Nanobody replacements against a Nudix hydrolase domain-containing protein

The target is a Nudix hydrolase domain-containing protein: MSDSQPQEVVAQPRTAAGVLFFDEDDRVLLVKPTYKPGWEIPGGYLHAGETPSEGAAREVKEELGITPPIGRLLVADWAPHPTEGDKLLFVFDGGVLPAHELDRIAVDQVEVGGYAFHTTAQLDELLIPRLARRVDAACAARTRSETVYLEHGATRP

The starting nanobody, numbered sequentially along its chain: EVQLVESGGGLVQAGGSLRLSCAASGFTFSLSMMGWYRQAPGKQRVVVASINAGGSTHYANSVKGRFTISRDNAKNTVYLQMNSLKPEDTAVYYCARLSDGDGARFPSWGQGTQVTVSS

This is the structural model for those sequences.
Amino acid sequence: MSDSQPQEVVAQPRTAAGVLFFDEDDRVLLVKPTYKPGWEIPGGYLHAGETPSEGAAREVKEELGITPPIGRLLVADWAPHPTEGDKLLFVFDGGVLPAHELDRIAVDQVEVGGYAFHTTAQLDELLIPRLARRVDAACAARTRSETVYLEHGATRP
Amino acid sequence: EVQLVESGGGLVQAGGSLRLSCAASGFTFSLSMMGWYRQAPGKQRVVVASINAGGSTHYANSVKGRFTISRDNAKNTVYLQMNSLKPEDTAVYYCARLSDGDGARFPSWGQGTQVTVSS
């Protein structure tokens, strides 16, 4: 009988929260990291003691300089990463950004160098595959007024 | 625990060269994206260069052609070779472990090494 593994009784995933914002043409706001060529959505890891919606709001303020309302949950995605370990990611509905919020966007320039609105048809070109699946699923969930559970950006068969 | 320790900074005259090193521990270095940032006095920390696990590199326009990022996975070390240095390159240089994941960003930083370029 083998000894129990020390330190590894339960999963301890890193938890992250992101937000989908839209324009009047239902394009999705993506952000451009300063240190790599791909695009992402606004968001990041939670600090200890934050709820996912609180972390999402903080990341939006840090990256884009705005504090719009953060709506309901669209996606919970269990998506471990080979080098970052177990991860649980939440995506919230940020709704359509009105013109006065758009005018106030100021990117942080440290981690995020820019932003733009893109069609959902462009996601596979701009995002890594499982992020593209996660955003597609979140957009579909938003249309249906649902919240969906994913693994690696996909529904379970 | 992630640890990043920079070395190789110092004072150099314009036109000179320096090589920075960053010794890494506490994570799987060979699978991680690594980078160098710098922070000049009174300014925000900005990206200088990055290198992914496969060896693909990215550079800020201000250093392209003068700086080269490289990695040695056997030594868990990332390097920044800085040539043709200018006074505007004066800054604290920070090594970073960067997220090469699906939208989560949470860099780990070193303590930094000072580079001063005199005119």

All structures and effects on binding described here are computed rather than measured.

1. In the binder's CDR3, G101 makes a backbone hydrogen bond to target K36, while R105 forms salt bridges with target E40 and E63 and bonds to the G43 backbone. What do G101->S and R105->Y do together? Prediction: The pair is predicted to be harmless, and the starting design remains the current lead. S101 hydrogen-bonds to target K87, Y105 only grazes target G43, E63 and E111, and the binder's G103 backbone bonds to target E40. These new bonds may offset the lost salt bridges.

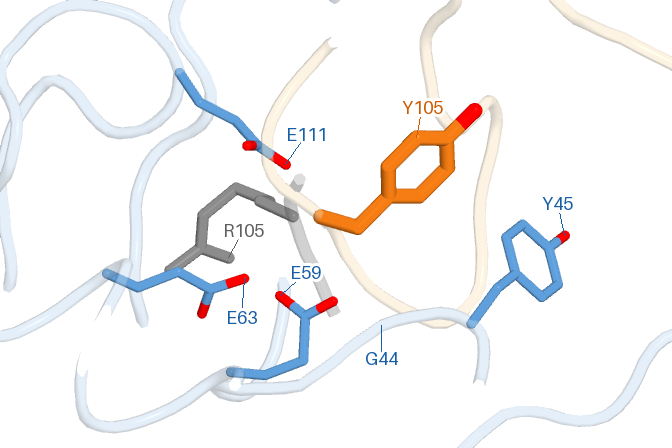
R105->Y near target G44, Y45, E59, E63 and E111, with the old binder laid onto the new pose (old side chain gray, new orange, target residues blue). The close-ups each come from a single predicted structure, whose polar contacts are dashed; a bond that most other predictions lack is treated as absent in the text.

2. Binder L98, in CDR3, rests against target Y35. How does L98->I fare? Prediction: It scores below the current lead and is dropped. The variant cannot be placed reliably, so no contacts explain the loss, though branching next to the backbone may fit poorly beside Y35.

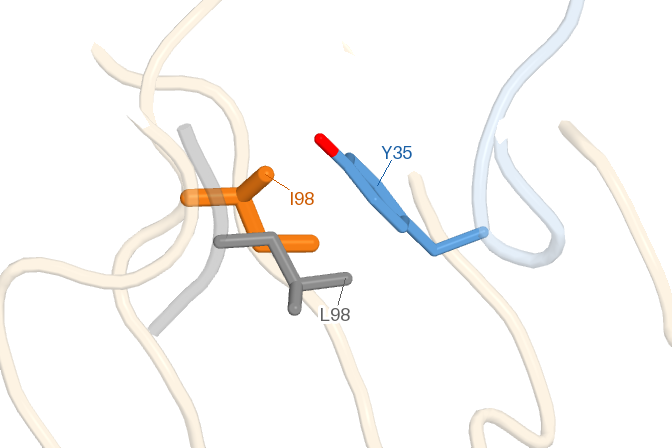
L98->I beside target Y35.

3. What if the same leucine against target Y35 becomes aromatic, through L98->Y? Prediction: This replacement is predicted to diminish binding greatly, and L98 stays. Again the binding geometry is uncertain. Since both an isomer and a larger ring lose, the site probably depends on leucine's particular shape.

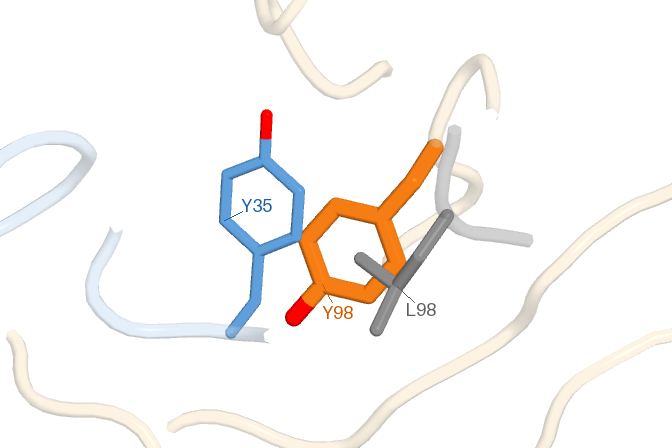
L98->Y beside target Y35.

4. Binder A104, in CDR3, touches target Y45. What follows from adding a charge with A104->D? Prediction: The variant scores level with the current lead and is not kept. D104 still touches Y45 but sits near the like charge of target E59, while binder Q44 gains contact with target Q109. Any repulsion appears mild or compensated.

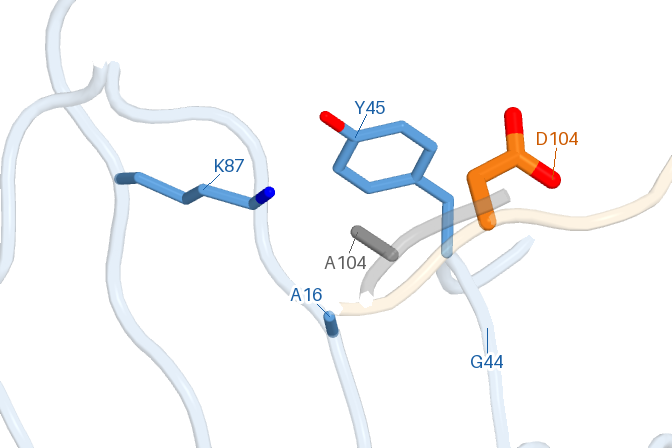
A104->D with target A16, G44, Y45 and K87.

5. In CDR2, binder H58 lies against target Y35. What is the effect of H58->Y? Prediction: It is predicted to boost binding, and the variant becomes the current lead. Y58 contacts target K36 and P37 as well as Y35, and binder Q44 meets target Q109. The longer aromatic side chain probably covers this target loop more fully.

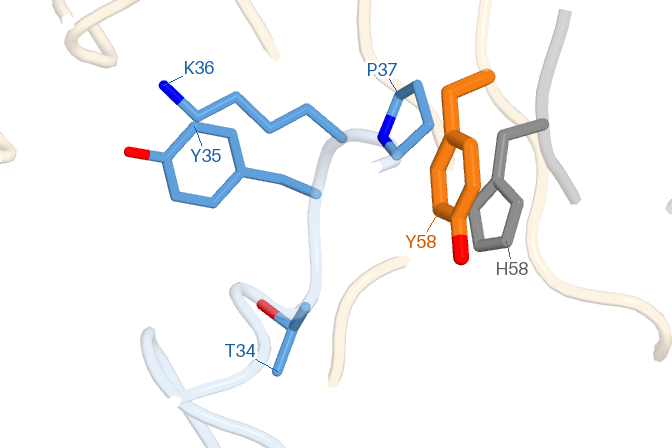
H58->Y with target T34, Y35, K36 and P37.

6. Binder G103, in CDR3, only brushes target E40, G43 and G44. Does G103->L change anything? Prediction: Modelled binding is about the same, and the current lead stands. L103 nestles among target A16, I41, G43, G44 and L89. The backbones of binder L103 and A104 bond to target E40, and that of F106 to target E111, while binder Q44 loses target Q109. There seems to be room for leucine, but the contacts do not explain why filling it brings no gain.

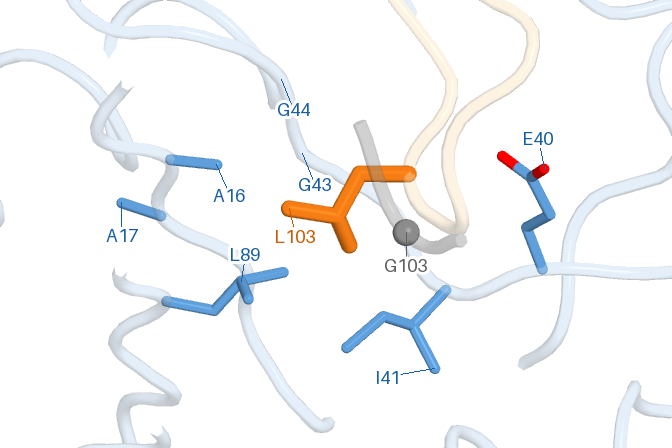
G103->L among target A16, A17, E40, I41, G43, G44 and L89.

7. With Y58 now in the binder, how does L98->I fare at the CDR3 contact with target Y35? Prediction: It scores far below the current lead and is discarded. No dependable placement emerges, but the repeated loss suggests that the preference for leucine holds whether binder position 58 is histidine or tyrosine.

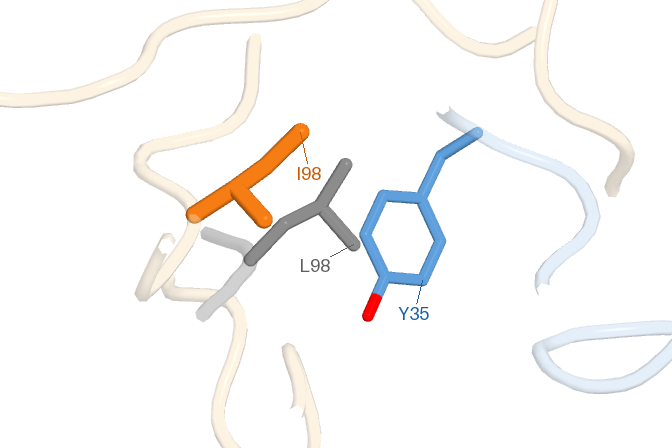
L98->I shown with target Y35.

8. Binder D100, in CDR3, makes backbone hydrogen bonds to target H81 and E84. What does the charge reversal D100->R do? Prediction: The variant is predicted to bind much more weakly, so D100 stays. Its position on the target is too uncertain to read contacts from. Arginine's bulk or charge may disturb the loop shape that presents those backbone bonds.

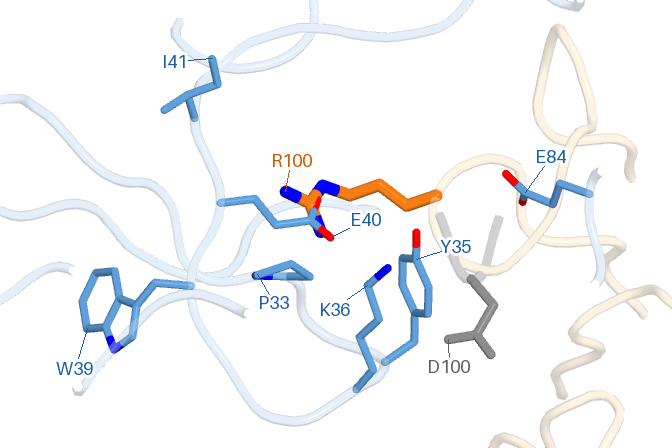
D100->R, with the variant laid onto the earlier design's pose, near target Y35, K36, E40 and E84.

9. Binder Y58 lies along target Y35, K36 and P37. How does a larger ring, Y58->W, compare? Prediction: It is predicted to be harmful, and Y58 is retained. The model offers no trustworthy arrangement to explain this. Tyrosine outscores both histidine and tryptophan, which suggests that fit matters more than ring size.

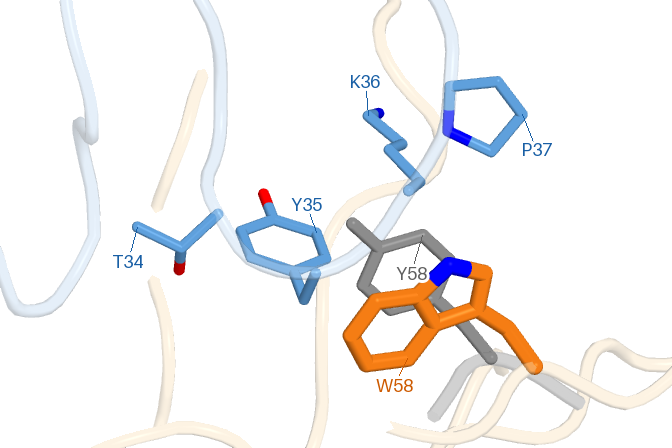
Y58->W with target T34, Y35, K36 and P37.

10. In CDR1, binder L31 touches target T83. What comes of L31->Y? Prediction: The replacement is predicted to be harmless but is not carried forward. Y31 still touches T83, while binder M33 and D102 gain packing against target K36 and R134, respectively. The T83 contact seems indifferent to the extra bulk.

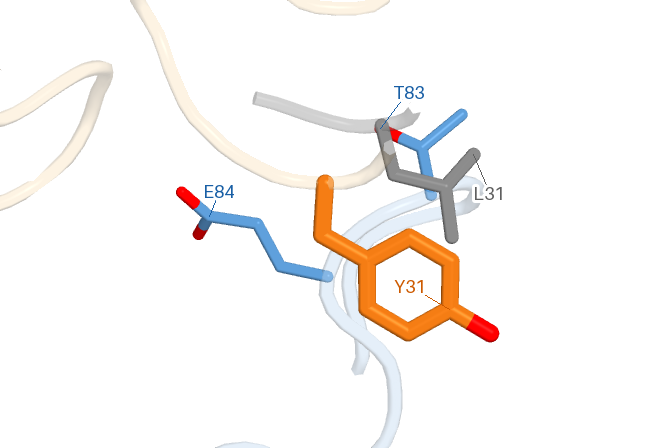
L31->Y near target T83 and E84.

11. Binder P107, late in CDR3, sits against target E111. What happens with P107->F? Prediction: The variant is predicted to bind more tightly and takes over as the current lead. F107 keeps E111 and reaches target Y35. Binder D102 adds a backbone bond to target R134, and binder R105 settles against target E40. Added aromatic surface may be responsible, as may release of proline's backbone constraint.

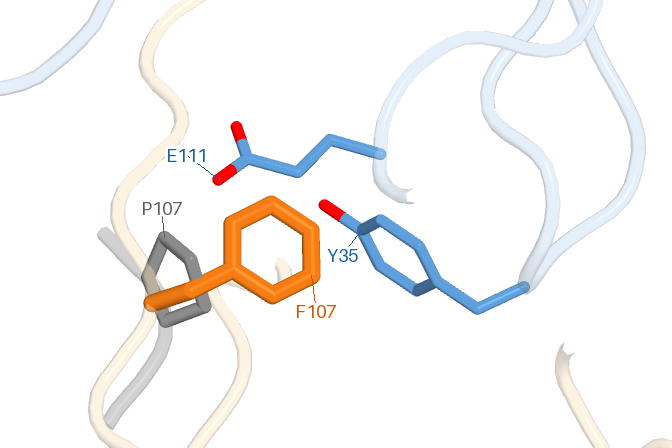
P107->F with target Y35 and E111.

12. Binder M33, in CDR1, contacts target Y35. How does M33->R compare? Prediction: Computed binding is essentially unchanged, and M33 stays. R33 lies against target Y35 and K36. Arginine's long hydrocarbon stem can probably stand in for methionine, with no evident benefit from its charge.

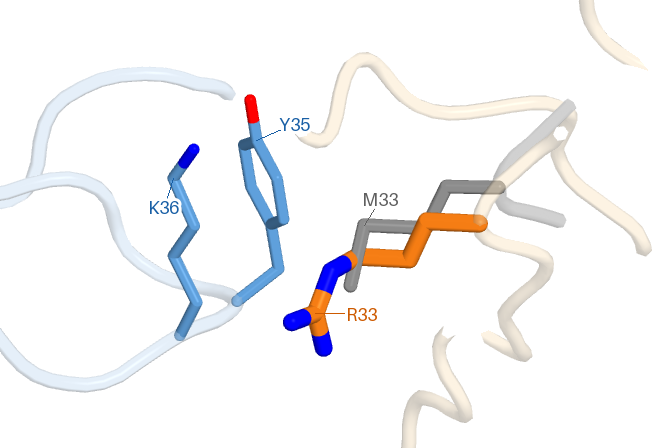
M33->R beside target Y35 and K36.

13. Binder F107 touches target Y35 and E111. What does adding a hydroxyl through F107->Y do? Prediction: It scores about even with the current lead and is not adopted. Y107 hydrogen-bonds to target R14 and Y45 and leans on Y45. Binder R105 trades packing against target E40 for P33 and Y35, and binder D102 loses its backbone bond to target R134. The gains and losses plausibly cancel.

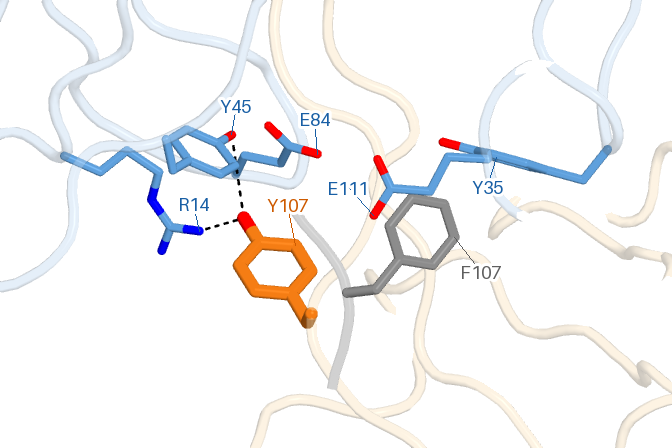
F107->Y with target R14, Y35, Y45, E84 and E111.

14. In CDR3, binder G103 skims target E40, G43, G44 and L131, and binder F106 rests on target Y45. What do G103->L and F106->L do together? Prediction: The pair is predicted to be helpful, and both enter the current lead. L103 fits against target I41, G43 and G44, while L106 touches target E111 and makes a backbone bond to it. Binder L31, S99 and R105 gain backbone bonds to target T83, K36 and Y35, respectively. R105 gives up packing against target E40 and a bond to the I41 backbone, and D102 loses its backbone bond to target R134. The loop may seat better overall. G103->L alone is neutral in round 6 and F106->L is untested alone, so neither can take sole credit.

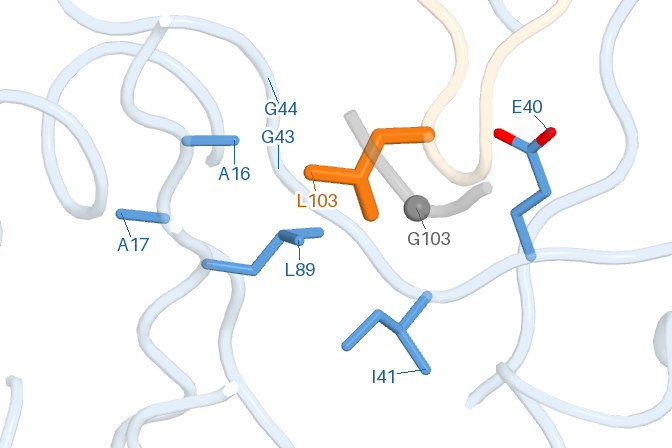
G103->L with target A16, A17, E40, I41, G43, G44 and L89.

15. Binder L31 now meets target T83 through packing and a backbone bond, and binder F107 lies against target Y45 and E84. What results from L31->Y with F107->Y? Prediction: The combination scores below the current lead and is set aside. Y31 touches T83 without the backbone bond, while Y107 keeps both neighbors and adds a hydrogen bond to E84. Each replacement is neutral in an earlier design, so the cost may come from pairing them or from the rearranged CDR3.

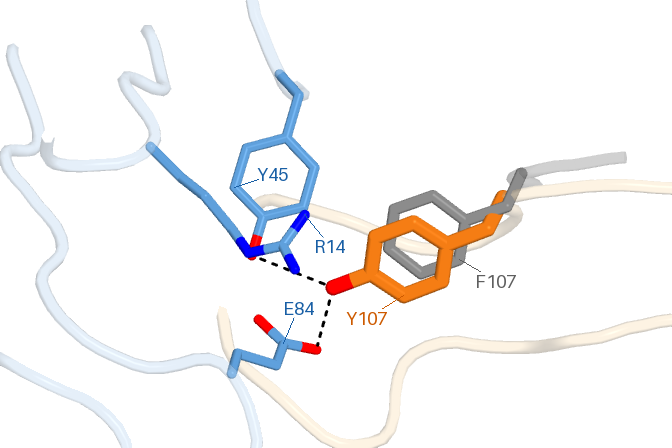
F107->Y near target R14, Y45 and E84.

16. Binder G101 makes backbone bonds to target K36 and E84, and binder F107 contacts target Y45 and E84. How do G101->R and F107->Y fare together? Prediction: They are predicted to diminish binding sharply, and neither is kept. R101 makes only glancing contact with target K36, E40 and K87, Y107 retains just Y45, and binder D100 loses its backbone bonds to target H81 and E84. This turn accepts serine in round 1 but may lack room for arginine, although the two replacements are not separated here.

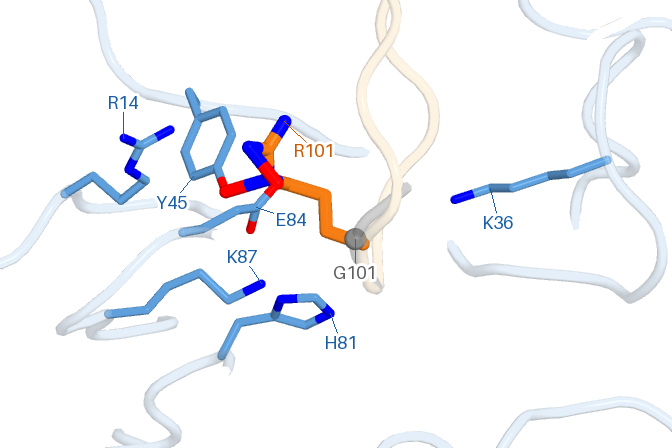
G101->R with target R14, K36, Y45, H81, E84 and K87.

17. Binder L31 rests against target T83 and bonds to it through the backbone. What does removing the side chain with L31->G do? Prediction: It is predicted to be harmless, and the current lead stands. G31 keeps the backbone bond, though binder Q44 loses target Q109 and binder D100 loses its bond to target H81. The side chain at position 31 apparently contributes little.

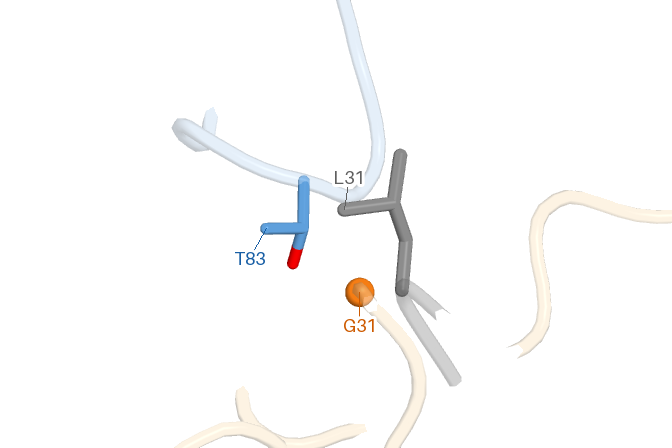
L31->G beside target T83.

The best design comes from round 14 and carries H58->Y, G103->L, F106->L and P107->F. It scores far above the starting design, with a moderately confident predicted interface.

Its sequence is: EVQLVESGGGLVQAGGSLRLSCAASGFTFSLSMMGWYRQAPGKQRVVVASINAGGSTYYANSVKGRFTISRDNAKNTVYLQMNSLKPEDTAVYYCARLSDGDLARLFSWGQGTQVTVSS

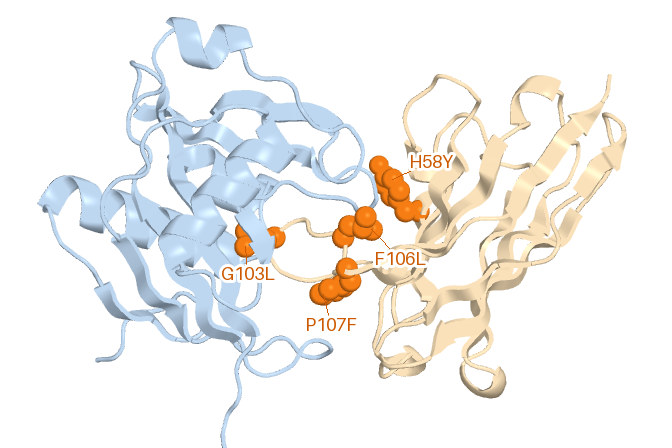
The whole final complex, with the target pale blue, the binder pale orange and side chains that differ from the start as orange spheres.

The predictions favor a binder that surrounds target Y35 and its loop with well-fitted side chains: leucine at binder position 98 and tyrosine at 58, supported by M33, V47 and S50. In CDR3 they favor an aromatic ring over proline at 107, with phenylalanine the safer choice, and leucines together at 103 and 106, facing target I41, G43 and G44 and target E111, respectively. They also favor keeping binder D100 and a small residue at 101, whose backbones bond to target K36, H81 and E84. Binder D102 forms salt bridges with target R130 and R134, although no replacement tests their importance.

Binder positions 31, 33 and 104 tolerate the single replacements tried, with no predicted gain. The predictions disfavor isoleucine or tyrosine at 98, tryptophan at 58, arginine at 100, and Y107 paired with either Y31 or R101. Extra contacts alone often leave modelled binding unchanged, so side-chain shape and the seating of CDR3 appear to matter more than added bulk.